A methionine on a helix lies at the heart of this site, with leucines and an isoleucine nearby and polar side chains around them. It belongs to a type II toxin-antitoxin system RelE/ParE family toxin from a Candidatus Woesearchaeota archaeon. The binder is a nanobody. Every structure and binding effect described here is computed, not measured.

Target sequence: MFSLELSSHAIRFLNKADKALAKRIMERIKRLTENPYPSEMVRIENRKEKVYRIRVGDYRVLYTVDLPIIYILDIDKRESIYHK

Starting nanobody: DVQLVESGGGLVNPGGSLRLSCAASGRTVSDLITGWFRQAPGKEREFVVAIWTFGFTLDAVSLEGRFTISRDNAKNTVYLQINSLRPEDTAVYYCASVPPGHGINVQRPSSYDYWGQGTLVTVSS

The two are predicted to dock like this:
């Protein structure tokens, strides 16, 4: 349904990831083209832009929706929770 | 500077299969995002399938999985496998590529910097 635009930062992350991780992340991103607001997504509060987040394992994917395009803004490792 | 040359087009019967080739020079295909597009007479260029540098592929849903992209890094060539050919698949097929440097929407022709000259596929009716 919707198309995807991956930022250069997201592409560089996926190029560095091993193939299994890149595939897992892209499969979750591809589901956004069918439903950009899955039940597990979180809107990032206190921002002027409508930015959303989904998680894939230890990683988060930040995106926006601007019909008919879903913009993948960033992919990074979630902050460690072991350290306060 | 990237150059792309398509080959493999021709006349085929309905239900048949065909493999198109896109030979690249100037850069390694593993460093390029590559897509296939097609254009039937009187229509706009239409997205078929693409492969990102990291190997993930995305195809047009309307084409029902009949089109598969692959890369052969040793030959610096990208392929389009077309199965279960139908008369409506008659078109000029183009390969296109772009190095990743800015935001890329692989489904849009405007995302691609380099284009081949096209190869004609005709499916008999």
């Amino acid at each position: 349904m919707f198309s995807l635009e991956l930022s250069s930062h997201a592409i560089r992350f996926l190029n560095k990831a091993d193939k299994a991780l890149a595939k897992r992340i892209m499969e979750r991103i591809k589901r956004l083209t069918e439903n950009p607001y899955p039940s597990e997504m979180v809107r990032i509060e206190n921002r002027k832009e409508k930015v959303y987040r989904i998680r894939v394992g230890d990683y988060r994917v930040l995106y926006t929706v601007d019909l008919p395009i879903i913009y993948i803004l960033d992919i990074d490792k979630r902050e460690s929770i072991y350290h306060k | 500077d990237v150059q792309l040359v398509e080959s493999g087009g021709g006349l085929v019967n309905p239900g048949g299969s065909l493999r198109l080739s896109c030979a690249a020079s100037g850069r390694t295909v593993s460093d390029l995002i590559t897509g296939w597009f097609r254009q039937a007479p009187g229509k706009e260029r239409e997205f078929v399938v693409a492969i990102w540098t990291f190997g993930f592929t995305l195809d047009a849903v309307s084409l029902e999985g009949r089109f598969t992209i692959s890369r052969d890094n040793a030959k610096n060539t990208v392929y389009l496998q077309i199965n279960s050919l139908r008369p409506e698949d008659t078109a000029v097929y183009y390969c296109a590529s772009v190095p990743p440097g800015h935001g890329i929407n692989v489904q849009r022709p405007s995302s691609y910097d380099y284009w081949g000259q096209g190869t004609l596929v005709t499916v008999s009716s």

Numbering runs sequentially along each chain, without an antibody scheme. The nanobody's CDR2 loop faces mainly the target's helices, while CDR3 runs along the strand holding target residues Ser3 to Leu6. Substitutions are always in the nanobody, and the residues they touch belong to the target. The starting sequence is our first working design.

We begin with Phe54→His in CDR2. The phenylalanine rests against the target's Leu6, Ile11, Leu14, Asn15 and Met26, with a backbone hydrogen bond to Asn15. Predicted binding is much weaker, and the mutant has no reliable pose. Histidine keeps a ring, but it is probably too small and polar for this largely hydrophobic patch.

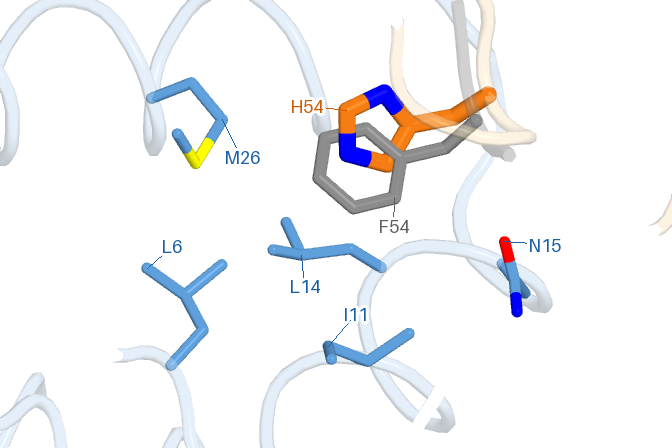
Phe54→His beside target Leu6, Ile11, Leu14, Asn15 and Met26, with the old side chain gray, the new one orange and target residues blue. Throughout, dashed lines are the polar contacts of just the one model drawn; the description keeps to bonds found in a majority of the models.

Leu58→Val changes a CDR2 residue that leans on the target's Lys30. It is predicted to impair binding severely, leaving no dependable placement. A lysine's hydrocarbon stem is a packing surface, and valine may be too short to reach it.

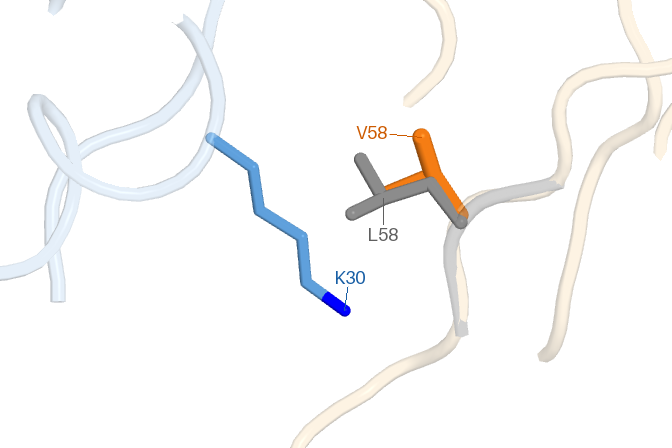
Leu58→Val next to target Lys30.

Leu58→Ala trims the same neighbor of Lys30 to a methyl group. Predicted binding is greatly reduced, with an uncertain pose. Both substitutions remove reach and hydrophobic surface, which suggests that leucine's size matters.

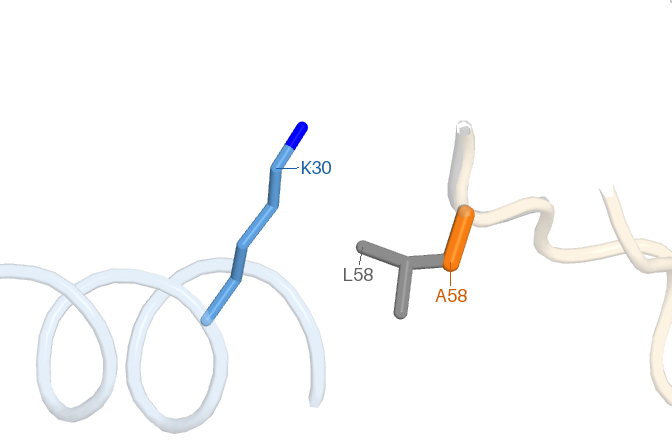
Leu58→Ala next to target Lys30.

In CDR3, Asn105→Tyr replaces a residue that hydrogen-bonds to the target's Ser3 and lies against Leu4 and Glu5. The mutant's predicted binding is far weaker, and it finds no convincing fit. Tyrosine can form hydrogen bonds too, but its hydroxyl sits much farther out than asparagine's amide, probably too far.

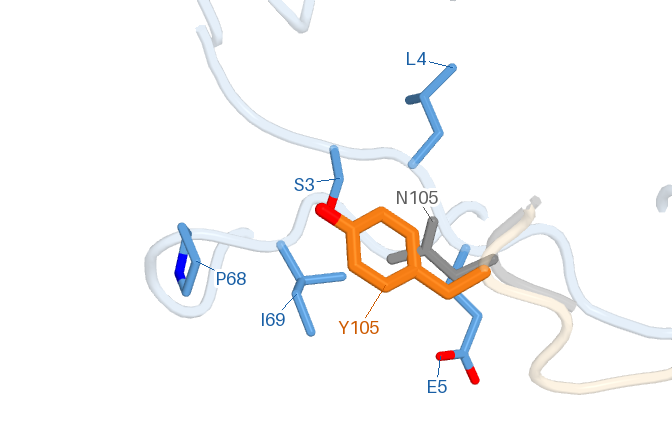
Asn105→Tyr with target Ser3, Leu4, Glu5 and Ile69.

Phe54→Asp puts a carboxylate where the ring meets the target's Leu6, Ile11, Leu14, Asn15 and Met26. This is predicted to impair binding greatly, and no trustworthy complex emerges. Burying a charge among nonpolar groups costs it its surrounding water, a likely penalty on top of the lost packing.

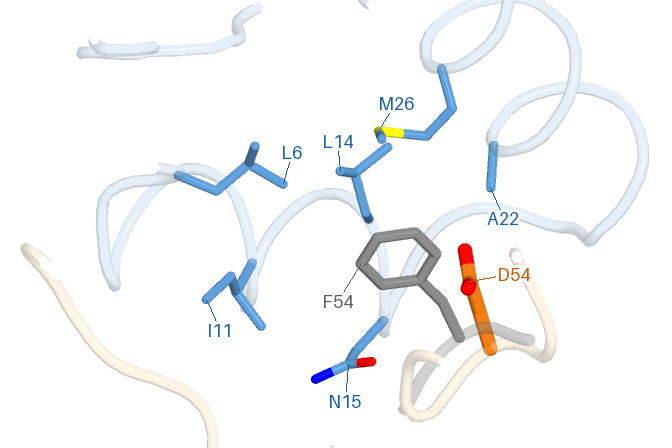
Phe54→Asp among target Leu6, Ile11, Leu14, Asn15 and Met26.

Asn105→Leu exchanges the hydrogen-bond partner of the target's Ser3 for a nonpolar residue of similar size. Predicted binding is sharply reduced, and the pose is unresolved. Taken with the tyrosine result, this suggests that the position needs a polar group at the right distance.

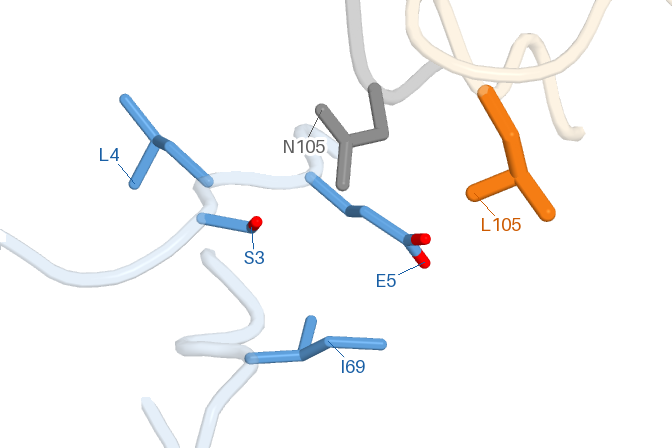
Asn105→Leu with target Ser3, Leu4, Glu5 and Ile69.

Phe54→Leu offers an aliphatic side chain to the patch around the target's Ile11, Leu14 and Met26, which the ring covers. Predicted binding is much weaker, again without a reliable pose. Hydrophobicity alone seems insufficient, and phenylalanine's broad, nonpolar face is what all three replacements lack.

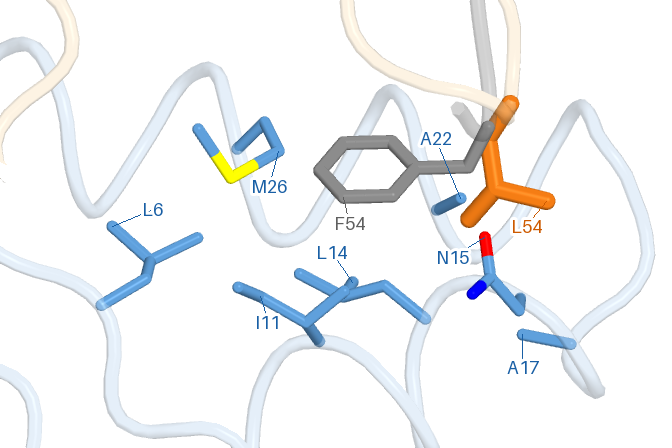
Phe54→Leu among target Leu6, Ile11, Leu14, Asn15 and Met26.

Phe56→Tyr adds a hydroxyl to a CDR2 ring that lies against the target's Met26 and Glu27. The substitution is predicted to improve binding, and this mutant becomes the working design. Tyr56 keeps those contacts, reaches Lys23 and hydrogen-bonds to Glu27. The gain probably comes from giving the acid a donor while preserving the ring's packing. Elsewhere, the nanobody's Trp52 shifts from Met26 to Ile11, and its Gln107 eases away from Ser3.

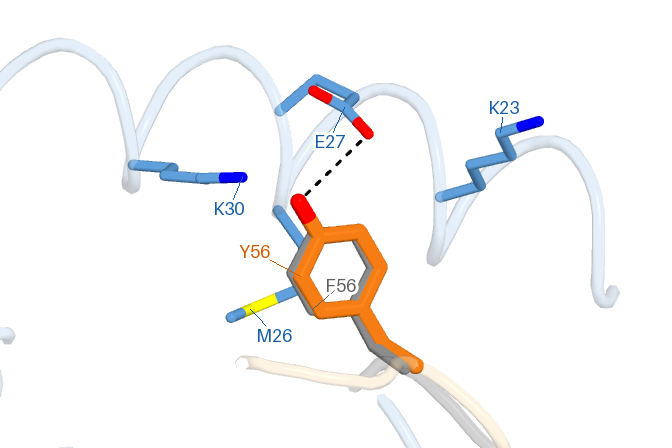
Phe56→Tyr with target Lys23, Met26, Glu27 and Lys30.

Ser111→His alters a CDR3 residue with no consistent contact with the target. Predicted binding is stronger, so His111 joins Tyr56 in the working design. The histidine only grazes the target's Glu5, too little to explain the gain with any certainty.

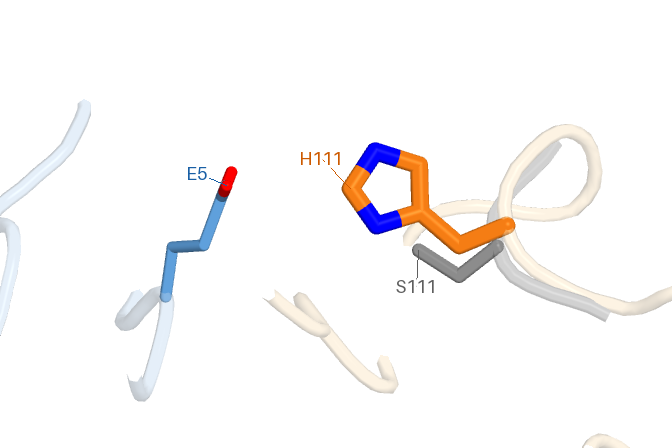
Ser111→His near target Glu5.

Gln107→Glu turns an amide into an acid at a position that now just brushes the target's Ser3. Predicted binding is greatly reduced, and the nanobody has no settled placement. So faint a contact does not account for this, though the new charge might be repelled by the target's Glu5 on the same strand.

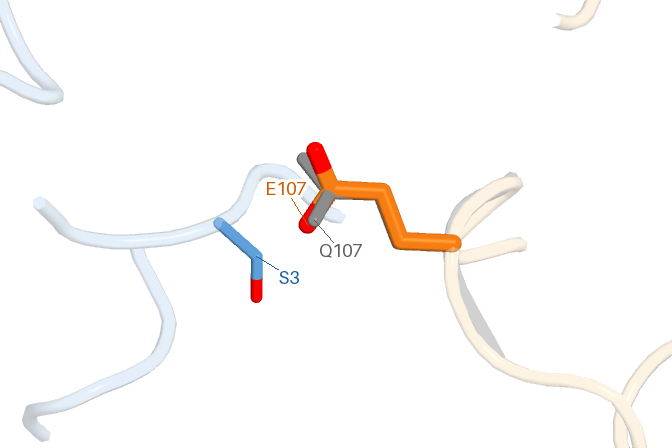
Gln107→Glu near target Ser3.

The next mutant combines Leu58→Gly, Gly101→Ser and Asn105→Ser. In the working design, Leu58 and Gly101 lightly touch the target's Lys30 and Ser8 respectively, while Asn105 bonds to Ser3. The set is predicted to impair binding severely and gives no credible pose. Positions 58 and 105 have each proved sensitive alone, but here the blame cannot be divided.

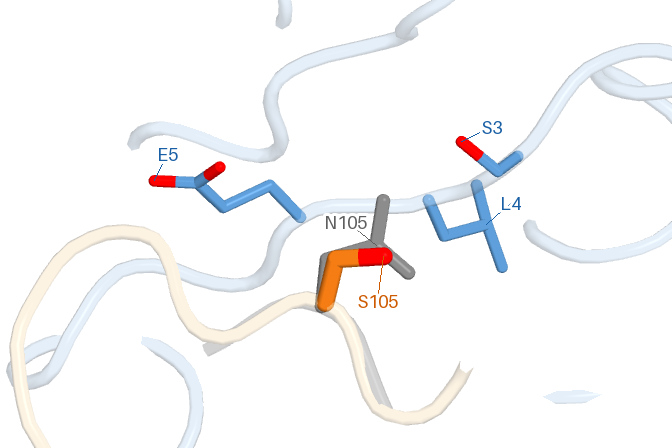
Asn105→Ser with target Ser3, Leu4 and Glu5.

Tyr56→Ile, Gly103→Gln and Val106→Ile are made together. Tyr56 meets the target's Lys23, Met26 and Glu27, Gly103 skims Glu5 through Ser8, and Val106 grazes Leu4. Predicted binding is far weaker, with no dependable pose. Losing the ring and its bond to Glu27 is one plausible cause, and crowding by the larger CDR3 residues is another.

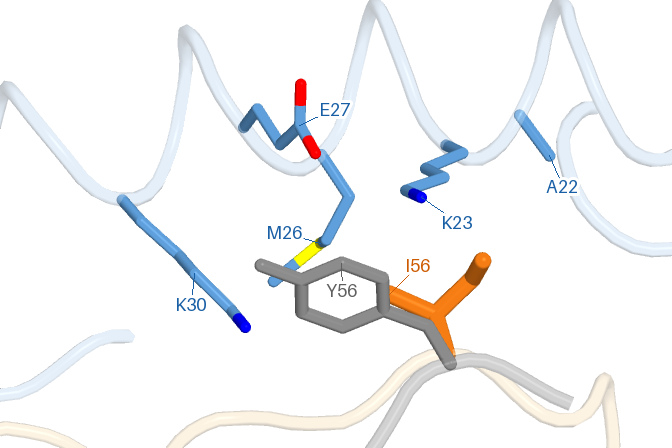
Tyr56→Ile with target Lys23, Met26 and Glu27.

Another mutant carries Thr53→Arg, Asn105→Asp and Arg108→Val. Thr53 hydrogen-bonds to the target's Asn15, Asn105 does so to Ser3, and Arg108 brushes Ile69. Predicted binding is heavily reduced, and the complex is poorly defined. Arginine may overshoot Asn15, and aspartate brings a negative charge beside Glu5, but neither effect is isolated.

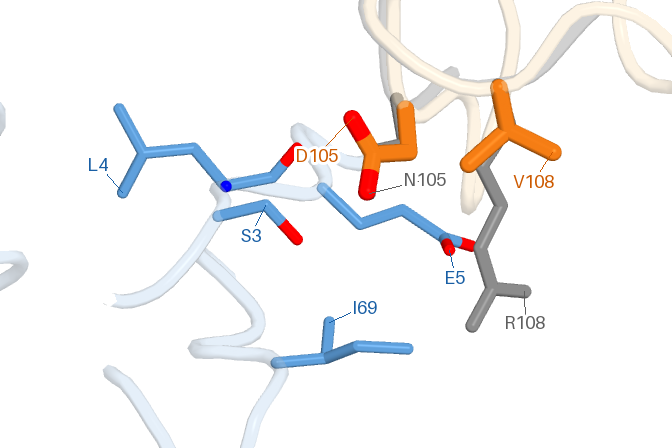
Asn105→Asp and Arg108→Val with target Ser3, Leu4, Glu5 and Ile69.

Thr53→Val and Ile104→Leu now accompany Asn105→Asp. Thr53 and Asn105 bond to the target's Asn15 and Ser3, while Ile104 rests on Ile11 and forms a backbone-to-backbone hydrogen bond with Leu6. The combination is predicted to impair binding greatly, and the pose is uncertain. Valine lacks threonine's hydroxyl, and leucine lacks the β-branching that favors an extended backbone. Either change could contribute, as could the aspartate.

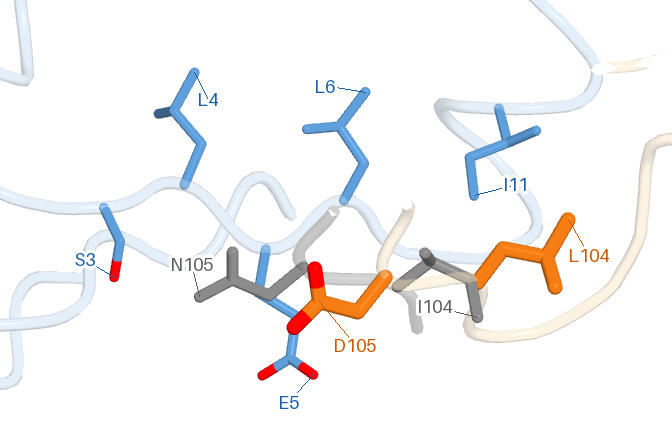
Asn105→Asp and Ile104→Leu with target Ser3, Leu4, Glu5, Leu6 and Ile11.

Trp52→Val removes a large CDR2 ring that sits on the target's Leu6 and Ile11. Predicted binding is much weaker, and no convincing fit appears. Valine probably leaves a gap over this hydrophobic surface.

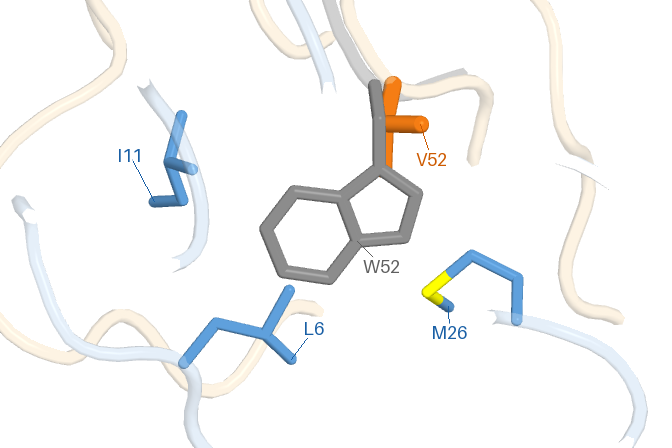
Trp52→Val with target Leu6, Ile11 and Met26.

Trp52→Tyr, Gly103→Ser and Ile104→Val come as a group. Trp52 covers the target's Leu6 and Ile11, Gly103 skims Glu5 through Ser8, and Ile104 holds Leu6 by the backbone while touching Ile11. Predicted binding is improved, and all three enter the working design. Tyr52 lies against Leu6 and Met26. Ser103 hydrogen-bonds to Glu5 and fits against both it and Ser7, Val104 keeps isoleucine's contacts, and the nanobody's His111 now settles on Glu5. The added polar contact and retained aromatic packing could explain the gain, but no single substitution can take the credit.

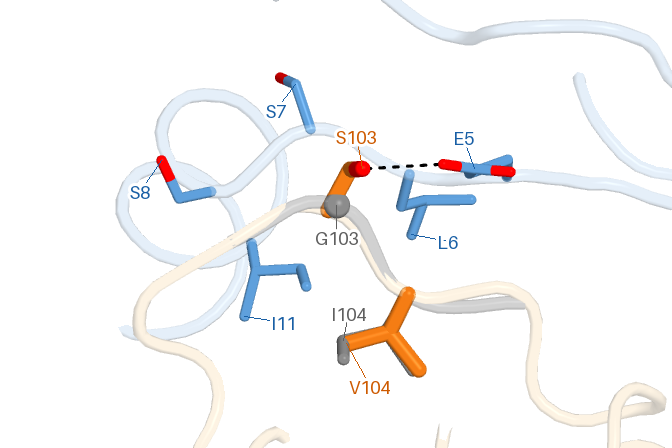
Ile104→Val and Gly103→Ser with target Glu5, Leu6, Ser7, Ser8 and Ile11.

Tyr52→Asp, Phe54→Leu and Asn105→Gly change both rings over the target's Leu6 and Met26, along with the partner of Ser3. Predicted binding is greatly reduced, with no reliable pose. Phe54→Leu was damaging alone in an earlier design, and the other two probably remove further packing and a hydrogen bond.

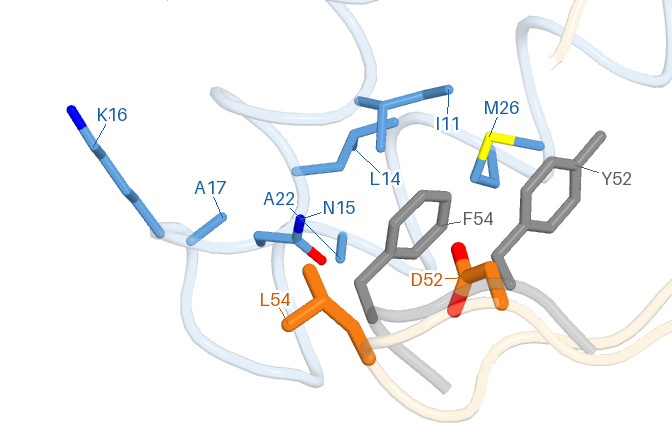
Phe54→Leu and Tyr52→Asp with target Ile11, Leu14, Asn15 and Met26.

The best design overall therefore carries Trp52→Tyr, Phe56→Tyr, Gly103→Ser, Ile104→Val and Ser111→His. Its predicted binding is far stronger than the starting nanobody's, and its interface is modelled with confidence.

Final nanobody: DVQLVESGGGLVNPGGSLRLSCAASGRTVSDLITGWFRQAPGKEREFVVAIYTFGYTLDAVSLEGRFTISRDNAKNTVYLQINSLRPEDTAVYYCASVPPGHSVNVQRPSHYDYWGQGTLVTVSS

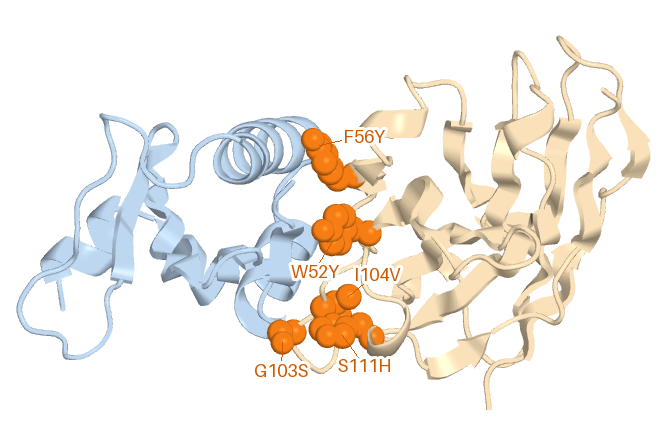
The final complex, with the target pale blue, the nanobody pale orange and side chains that differ from the start as orange spheres.

Over the target's Leu6, Ile11, Leu14 and Met26, the predictions favor aromatic cover: phenylalanine at nanobody position 54 and a large ring at 52. At 56 they favor tyrosine, whose hydroxyl can reach the target's Glu27, and at 58 leucine beside Lys30. The best design also keeps Thr53 bonded to Asn15 and Pro100 against Ile11, although neither is tested alone.

Along the target's strand, they favor asparagine at 105 for Ser3 and histidine at 111 near Glu5. A small hydrogen-bond donor at 103 and a β-branched residue at 104, paired by its backbone with Leu6, are supported only in combination. The predictions disfavor smaller or more polar replacements at 54, valine at 52, shortening 58, tyrosine or leucine at 105, and an acid at 107.